Nanobody design against bacterial ribosomal protein uL23

The target is the bacterial large ribosomal subunit protein uL23: MKLAVILKRAILTERSVRATPAGVYTFEVDPAATKGEIGAAVERLFKVKVVRVRTAMLEGKTKRVGRLKREITGSRRKKASVRLAPGQTIALFQTEGEGKV

The starting nanobody, numbered sequentially along its chain like the target, is: EVQLAESGGGLVEPGGSLRLSCAASGRTISRLLMGWGRQAPGKQRELVATINPYGDTDYVDSVKGRFTISRDNAKNTVYLQMNSLKPEDTAVYYCNARGINARLNIIDSWGQGTQVTVSS

Backbone model:
Amino acid sequence: MKLAVILKRAILTERSVRATPAGVYTFEVDPAATKGEIGAAVERLFKVKVVRVRTAMLEGKTKRVGRLKREITGSRRKKASVRLAPGQTIALFQTEGEGKV
Amino acid sequence: EVQLAESGGGLVEPGGSLRLSCAASGRTISRLLMGWGRQAPGKQRELVATINPYGDTDYVDSVKGRFTISRDNAKNTVYLQMNSLKPEDTAVYYCNARGINARLNIIDSWGQGTQVTVSS
Repeated sequence: MKLAVILKRAILTERSVRATPAGVYTFEVDPAATKGEIGAAVERLFKVKVVRVRTAMLEGKTKRVGRLKREITGSRRKKASVRLAPGQTIALFQTEGEGKV
Repeated sequence: EVQLAESGGGLVEPGGSLRLSCAASGRTISRLLMGWGRQAPGKQRELVATINPYGDTDYVDSVKGRFTISRDNAKNTVYLQMNSLKPEDTAVYYCNARGINARLNIIDSWGQGTQVTVSS
């Protein structure tokens, strides 16, 4: 399974942000992806070492992807919490570059 | 989306040096993980050097001590200084940008590549 298919997007909530000082980052992932595949995708994509992966299924109701792909209703989603080796981080919040509209 | 344009490739003798440049456009690179990959004939593309937003660098063993990655955020450009070049370094070299955009989507973009050939 290709890396882009496995990792869909980062999840930024109050709970997930609180976990980042402990080296834990949360992603929406392909529902079919295994913990092993998720860990390998994060390691390869961000050049980090993953020591633990936990997954949970979510029942999504609201689509918040603007006007893009908002017709996905009722679809089940999978999230993964990924713990990195000590001292490692992922630069999750690349918030600049949207001023060219 | 970020667009990446590589330059600086060419033909060089063993032991020579080249400096590759990667000009980025469409978005600033200051918060992206930038890197250089290479693809030799018949092989898969491999990342050989990366530099994160904090300036930390990482290299594969085969290029450590010979290659240096750097970034100039003011020029939105990344460089790869390649010294003590060997025939084994012959490949197409690609610039890579990775990160997470403002919409929380994964970025993983590659340039078109520049040919580096090391031969006598």

All structures and outcomes here are computed, so every statement about binding is a prediction from a modeled interface, not a measurement.

The first mutant changes Arg98 to Leu and Asn101 to Ser in CDR3. Neither original residue has known contacts, since the starting design cannot be placed reliably on the target. The mutant underperforms in silico. It has no dependable placement either, so contacts cannot explain the drop, and the starting design remains the current lead.

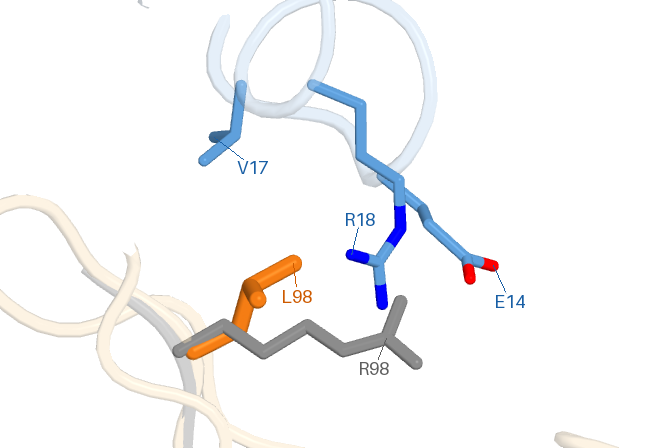
Arg98 to Leu near target Glu14, Val17 and Arg18, with the old binder laid onto the new pose, the old side chain gray, the new one orange and target residues blue. Throughout, dashed lines are the polar contacts of just the one model drawn; some don't hold up in repeat predictions, and the text doesn't count them.

Asn101 to Asp and Leu104 to Gly alter the same unplaced CDR3. This pair outperforms the start by a wide margin in silico and becomes the current lead. The nanobody now settles on the target, with Gly104 hydrogen-bonding backbone to backbone with target Ala10 and Asp101 grazing target Leu12 and Phe93. Glycine's flexibility may help the loop make that bond, but the two substitutions cannot be credited separately.

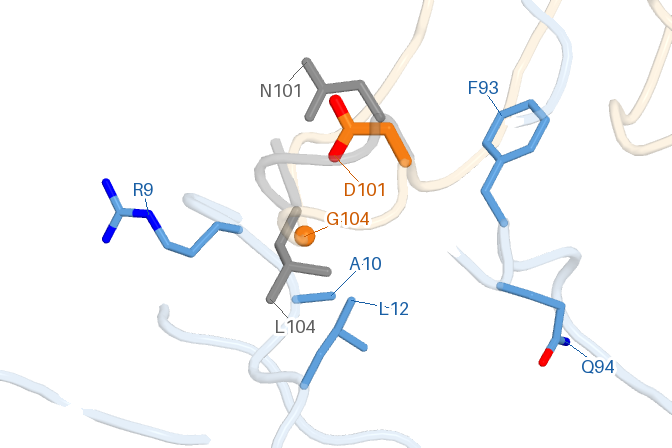
Leu104 to Gly and Asn101 to Asp, with target Arg9, Ala10, Leu12, Phe93 and Gln94.

Thr50 to Ser shortens a CDR2 residue resting against target Lys47, while Asp101 to Met replaces the light contact with target Leu12 and Phe93. In silico, the mutant underperforms the current lead. Met101 lies against Phe93, and binder Arg27 gains a hydrogen bond to the backbone of target Glu98, but Ser50 hardly reaches Lys47. Losing threonine's methyl group or aspartate's charge may outweigh those gains.

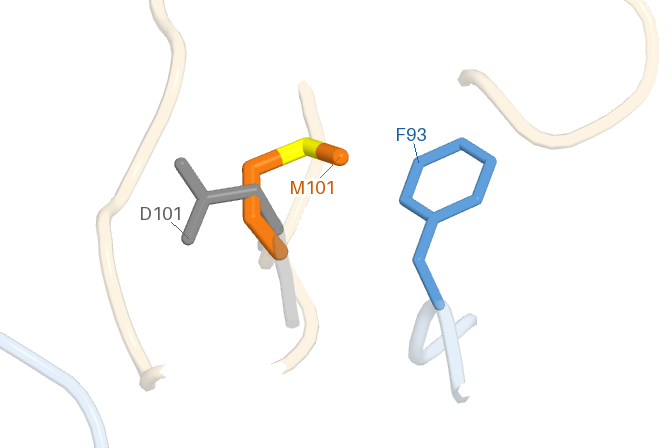
Asp101 to Met, with target Phe93.

Leu33 to Ile affects a CDR1 residue lying against target Phe46 and Lys47, and Asp108 to Tyr a CDR3 residue that brushes target Leu45. The result underperforms badly in silico. Tyr108 meets target Leu3 and Leu45, but Ile33 keeps no stable contact. Binder Arg27 also leaves target Phe93, and binder Thr28 loses its backbone bond and packing with target Gly99. Isoleucine branches closer to the backbone than leucine and may fit poorly, though the tyrosine could also displace the binder.

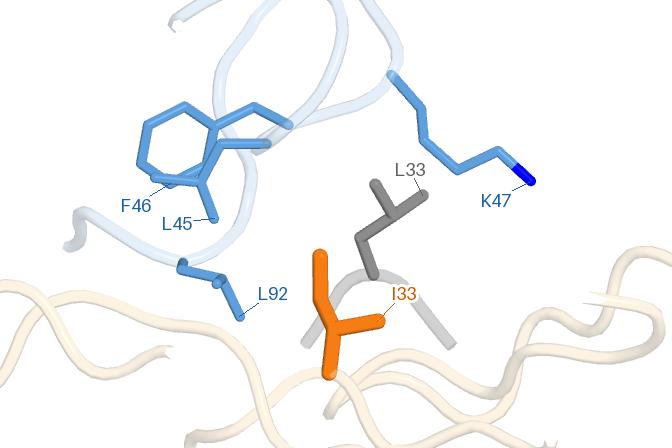
Leu33 to Ile, with target Leu45, Phe46, Lys47 and Leu92.

Arg31 to Ile is a single substitution in CDR1, where the arginine contacts target Phe93 and forms a salt bridge with target Glu98. It outperforms the current lead in silico and is carried forward. Ile31 keeps the Phe93 contact, while binder Arg27 gains hydrogen bonds to the backbone of target Glu96 and Glu98. A compact hydrophobic residue probably suits the aromatic ring and leaves Arg27 room to engage, more than repaying the lost salt bridge.

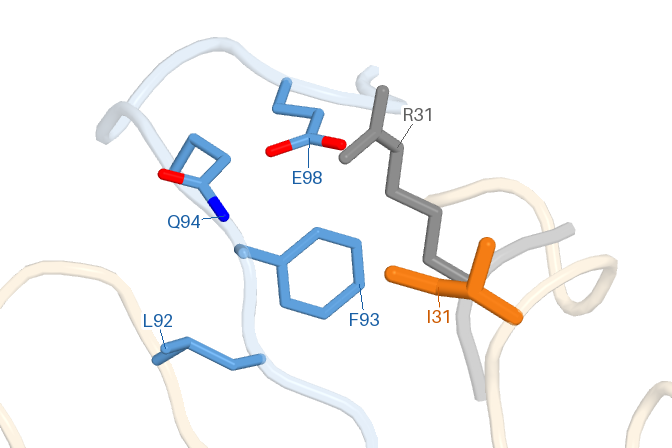
Arg31 to Ile, with target Leu92, Phe93, Gln94 and Glu98.

Pro53 to Ala changes a CDR2 residue with no stable target contact. The mutant underperforms sharply in silico. Ala53 makes no stable contact either, yet the pose shifts. Binder Leu32 gains target Phe46 and binder Ile100 gains packing with target Phe93, while binder Arg27 loses Phe93 and its backbone bonds to target Glu96 and Glu98. An indirect effect on loop shape is possible, but the contacts at position 53 offer no explanation.

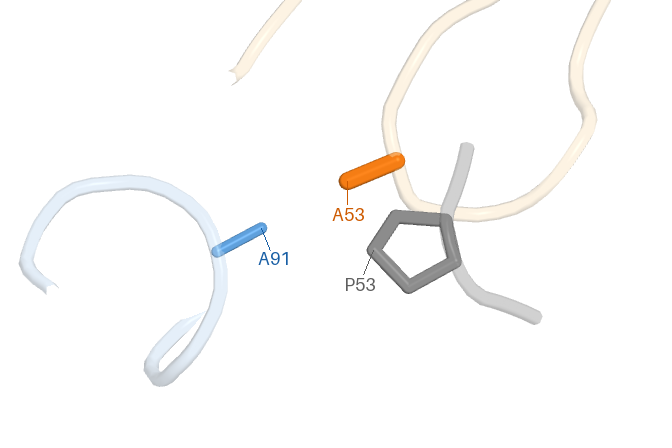
Pro53 to Ala, with target Ala91.

Gly104 to Asn and Ile107 to Arg change the CDR3 residues that bond to the backbone of target Ala10 and lean on target Phe93, respectively. Together they underperform heavily in silico. The binder can no longer be placed with confidence. Asparagine may restrict the loop, or arginine may bring an unwelcome charge to a hydrophobic contact.

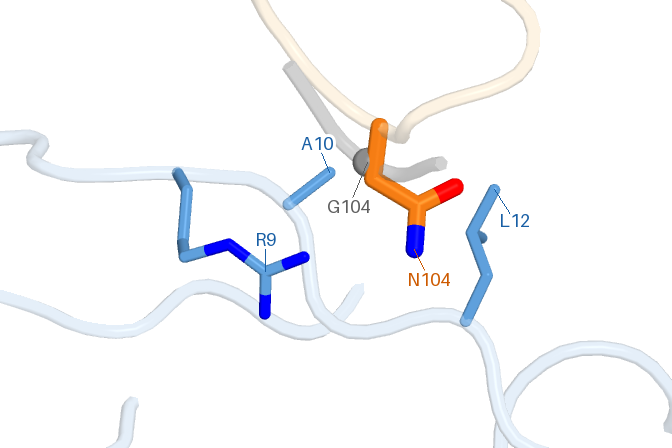
Gly104 to Asn, with target Arg9, Ala10 and Leu12.

Leu33 to Tyr enlarges the residue against target Phe46 and Lys47, and Gly99 to Glu adds a side chain where CDR3 skims target Phe46 and Ala91. In silico this mutant greatly underperforms the current lead. No reliable pose emerges. Both substitutions add bulk near Phe46, so crowding is plausible, perhaps compounded by burying the glutamate's charge.

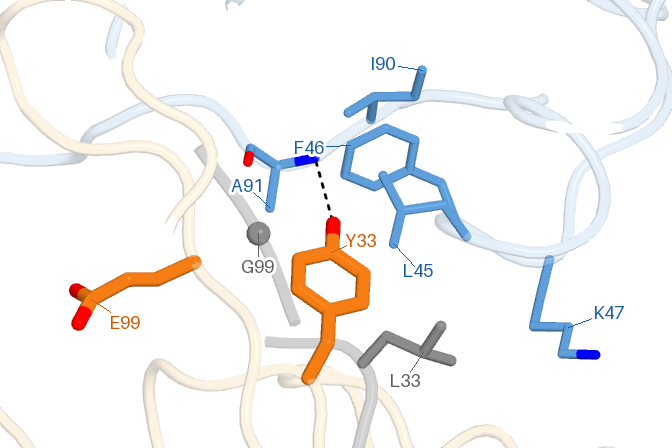
Leu33 to Tyr and Gly99 to Glu, with target Leu45, Phe46, Lys47, Ile90 and Ala91.

In CDR1, Gly26 to Ala changes a residue that shares a backbone hydrogen bond with target Val101, and Leu32 to Asn one that rests on target Phe93. The pair underperforms by a large margin in silico. The pose moves, and Asn32 now meets target Phe46, Ile90 and Ala91, bonding to the Ala91 backbone. Binder Ser30 and Ala102 also gain contacts, but Ala26 has no stable partner and binder Arg27 loses Phe93 and its backbone bonds. The new contacts apparently cannot replace CDR1's hold on the target's C-terminal tail.

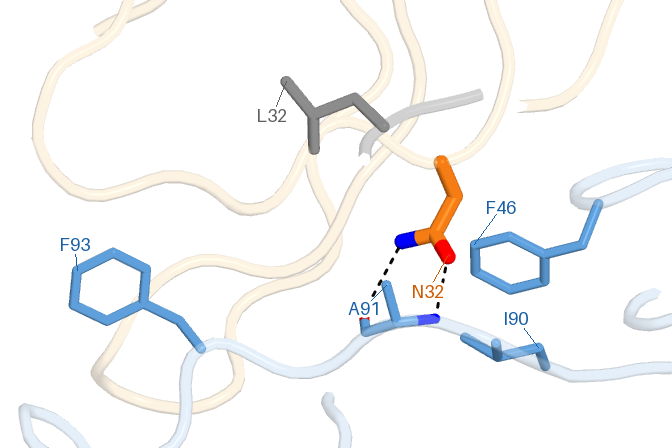
Leu32 to Asn, with target Phe46, Ile90, Ala91 and Phe93.

Ile31 to Asn makes a contact with target Phe93 polar. It comes with Arg98 to Met, at a residue that lies along target Leu45 and hydrogen-bonds to its backbone. This combination strongly underperforms in silico. Its placement is too uncertain to read contacts. Methionine's side chain cannot donate that hydrogen bond and asparagine offers less hydrophobic surface, so either could be responsible.

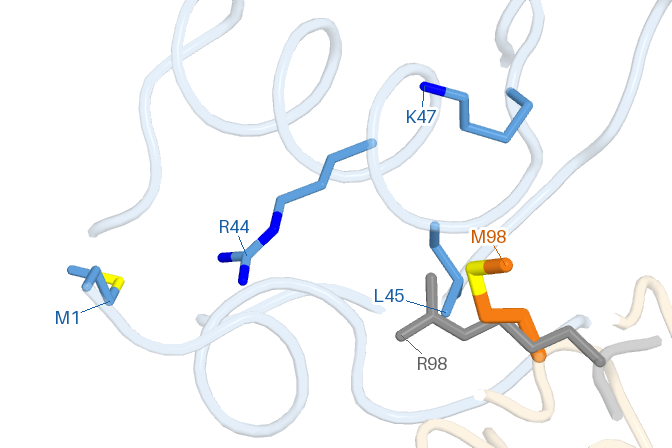
Arg98 to Met, with target Met1, Arg44, Leu45 and Lys47.

Ile100 to Phe alters a CDR3 residue nestled among target Ala10, Phe27, Phe46, Ile90 and Leu92, with backbone bonds to target Ala91 and Phe93. Gly104 to Tyr accompanies it, at the backbone bond to target Ala10. The mutant underperforms severely in silico. Phe100 reaches the same hydrophobic residues but loses its backbone bonds. Tyr104 keeps the Ala10 bond and adds packing with Ala10, Phe93 and target Leu12. Binder Asn105, Ile106 and Asp108 gain contacts, while binder Arg27 loses its hold on the tail. The larger rings may push the backbones out of register.

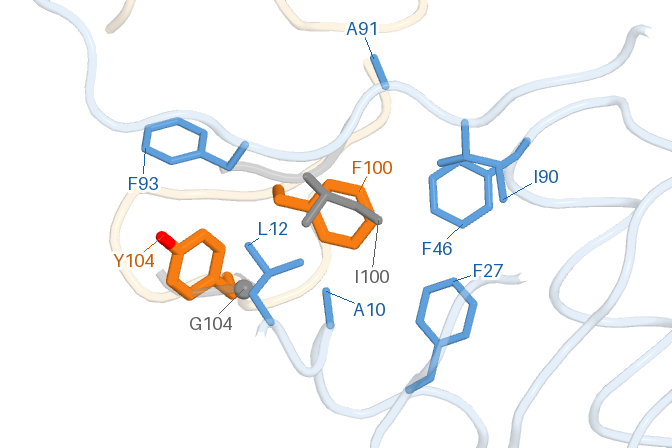
Ile100 to Phe and Gly104 to Tyr, with target Ala10, Leu12, Phe27, Phe46, Ile90, Ala91 and Phe93.

Arg27 to His replaces the CDR1 residue that lies against target Phe93 and the like-charged Lys100 and bonds to the backbone of target Glu96 and Glu98. Gly99 to Asp changes the binder's light contact with target Phe46 and Ala91. In silico, the pair markedly underperforms. The model finds no convincing placement. Histidine probably lacks arginine's reach, and aspartate may fit poorly beside Phe46.

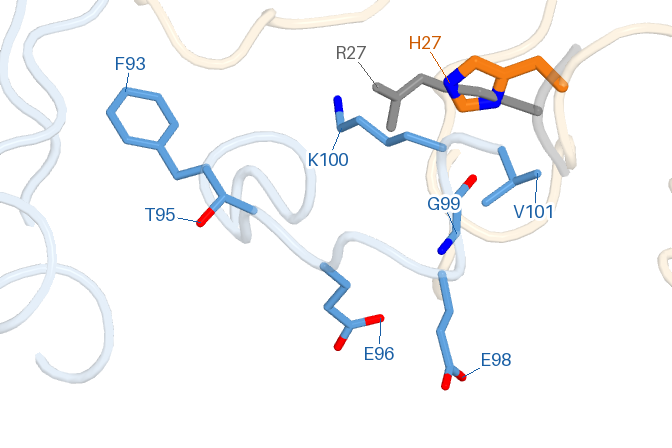
Arg27 to His, with target Phe93, Glu96, Glu98, Lys100 and neighboring tail residues.

Pro53 to Ala returns, this time with Asp56 to Asn. Neither CDR2 residue has a stable target contact. The mutant outperforms the current lead in silico, and both substitutions are kept. Neither new residue makes a stable contact, so contacts do not explain the gain. Since Ala53 alone did much worse, Asn56 makes the difference in this background, perhaps through loop shape or the removal of a negative charge.

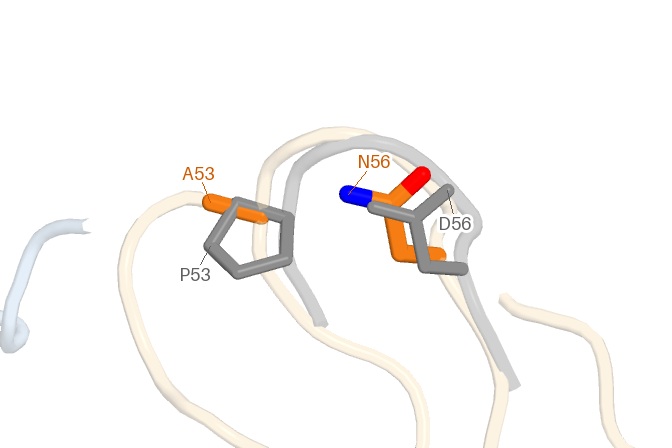
Pro53 to Ala and Asp56 to Asn, with no target residue close enough to draw.

Tyr54 to Leu changes a CDR2 residue hydrogen-bonded to target Thr89, and Arg103 to Trp a CDR3 residue salt-bridged to target Glu96. This mutant underperforms substantially in silico. Leu54 has no stable contact, and Trp103 only grazes target Arg9 and Leu12. Both polar interactions are gone, with little packing to compensate, which probably accounts for the drop.

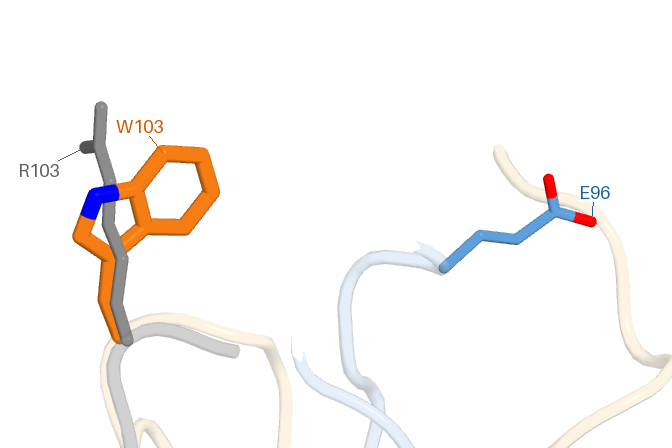
Arg103 to Trp, with target Glu96.

Arg27 to Asp and Arg98 to Leu replace the arginines that bond to the target backbone, the first at Glu96 and Glu98 and the second at Leu45. The pair underperforms steeply in silico. No trustworthy pose remains. Neither new side chain can donate those bonds, and although aspartate could complement target Lys100, it may be repelled by the nearby glutamates.

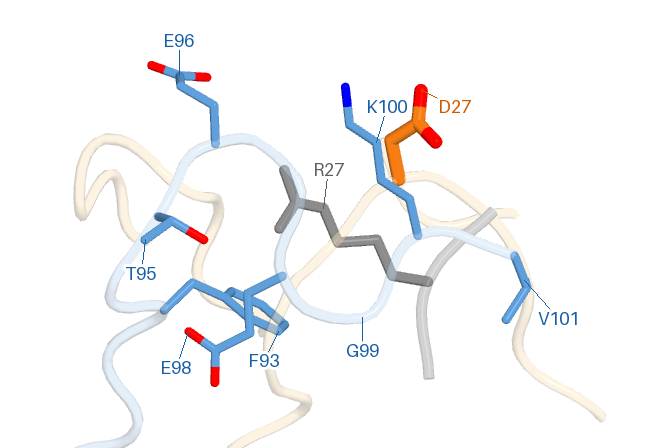
Arg27 to Asp, with the mutant laid onto the earlier design's pose beside target Phe93, Glu96, Glu98 and Lys100.

Tyr54 to Gln is the sole substitution in the next mutant, again at the hydrogen bond to target Thr89. It performs about level with the current lead in silico and is not adopted. Gln54 only brushes Thr89, so that bond seems dispensable. This makes Trp103 the likelier problem in the earlier pairing with Leu54, although leucine was never tested alone.

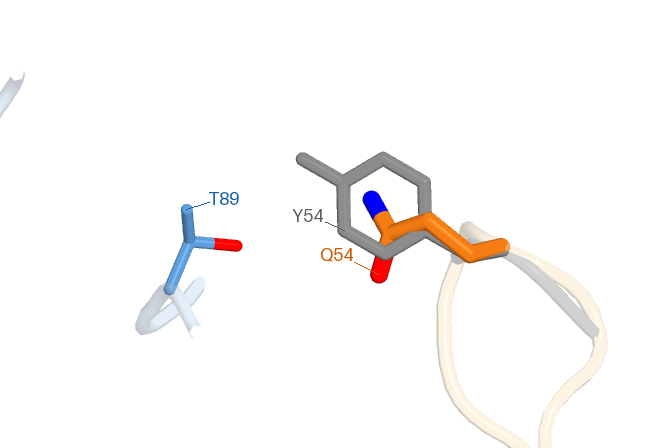
Tyr54 to Gln, with target Thr89.

Leu33 to Trp and Arg98 to Tyr place aromatic rings at the contacts with target Phe46 and Lys47 and with target Leu45, respectively. In silico the mutant underperforms by a wide gap. It cannot be positioned reliably. The rings may crowd the end of this target helix, and tyrosine is unlikely to reproduce arginine's backbone bond.

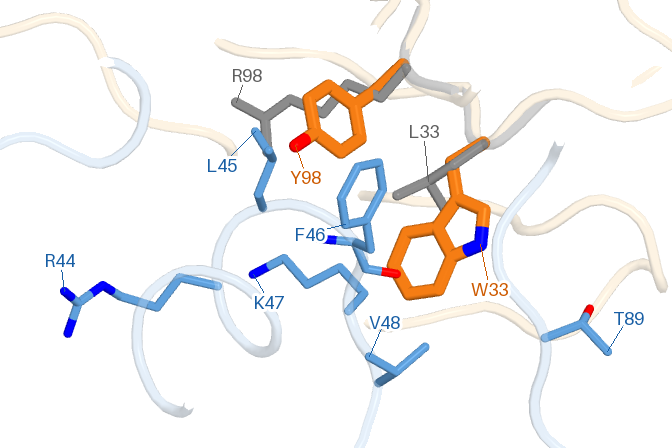
Arg98 to Tyr and Leu33 to Trp, with the mutant laid onto the earlier design's pose beside target Arg44, Leu45, Phe46 and Lys47.

Thr28 to Ser trims a CDR1 residue that lies against target Gly99 and shares a backbone bond with it. Ile31 to Asn replaces the contact with target Ala91 and Phe93. The mutant greatly underperforms in silico. Asn31 touches Phe93 and target Leu92, bonding to the latter's backbone, but Ser28 merely skims Phe93. Binder Leu47 and Asp108 gain contacts, while binder Gly26 and Arg27 lose their hydrogen bonds to the tail. Both original branched side chains may help keep CDR1 aligned there.

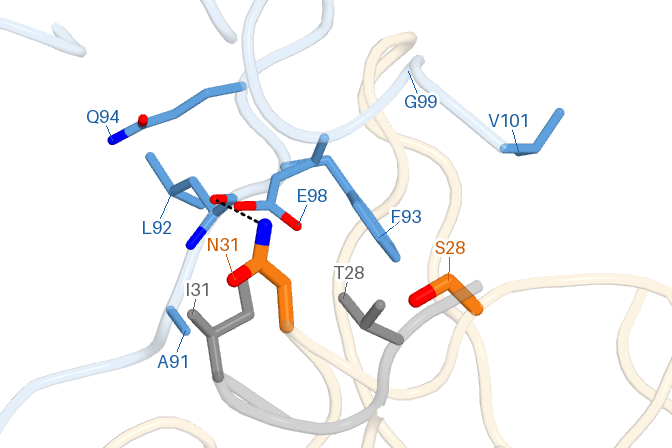
Ile31 to Asn and Thr28 to Ser, with target Ala91, Leu92, Phe93, Glu98, Gly99 and Val101.

The best design overall carries Arg31 to Ile, Pro53 to Ala, Asp56 to Asn, Asn101 to Asp and Leu104 to Gly. It far outperforms the start in silico and has a confidently predicted interface. Its sequence is: EVQLAESGGGLVEPGGSLRLSCAASGRTISILLMGWGRQAPGKQRELVATINAYGNTDYVDSVKGRFTISRDNAKNTVYLQMNSLKPEDTAVYYCNARGIDARGNIIDSWGQGTQVTVSS

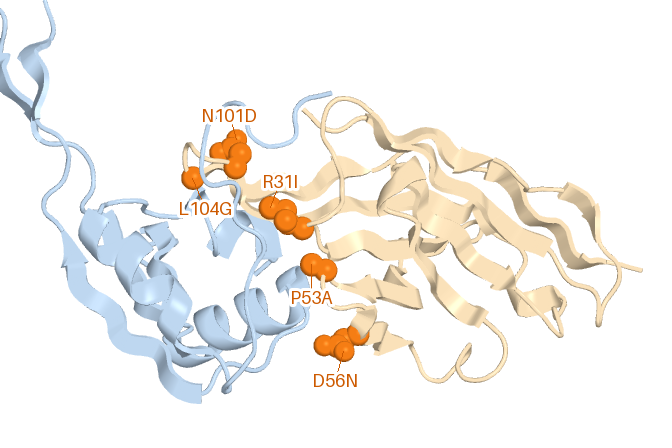
The final complex, with the target pale blue, the binder pale orange and side chains that differ from the start as orange spheres.

The predictions favor a binder that combines aliphatic packing with hydrogen bonds to the target's backbone. Binder Ile100 sits among target Ala10, Phe27, Phe46, Ile90 and Leu92 while pairing with the backbone of Ala91 and Phe93. Binder Ile31, Leu32 and Ile107 surround target Phe93, Leu33 covers target Phe46 and Lys47, and Ile106 meets target Leu7 and Arg9. Small glycines suit binder positions 99 and 104, the latter bonding to target Ala10.

The favored polar contacts run from binder Gly26, Arg27 and Thr28 to the backbone of the target's tail, and from binder Arg98 to the backbone of target Leu45. Salt bridges join binder Arg103 to target Glu96 and binder Asp58 to target Lys47. Position 54 accepts glutamine, while Ala53 is favored only alongside Asn56.

The predictions argue against aromatic bulk at binder positions 33, 100 and 104, acids at 99, asparagine at 31 or 32, and replacing the arginines at 27, 98 and 103, though these warnings all come from paired substitutions. Above all, mutants that gain contacts elsewhere while loosening CDR1's hold on the target's tail consistently underperform in silico.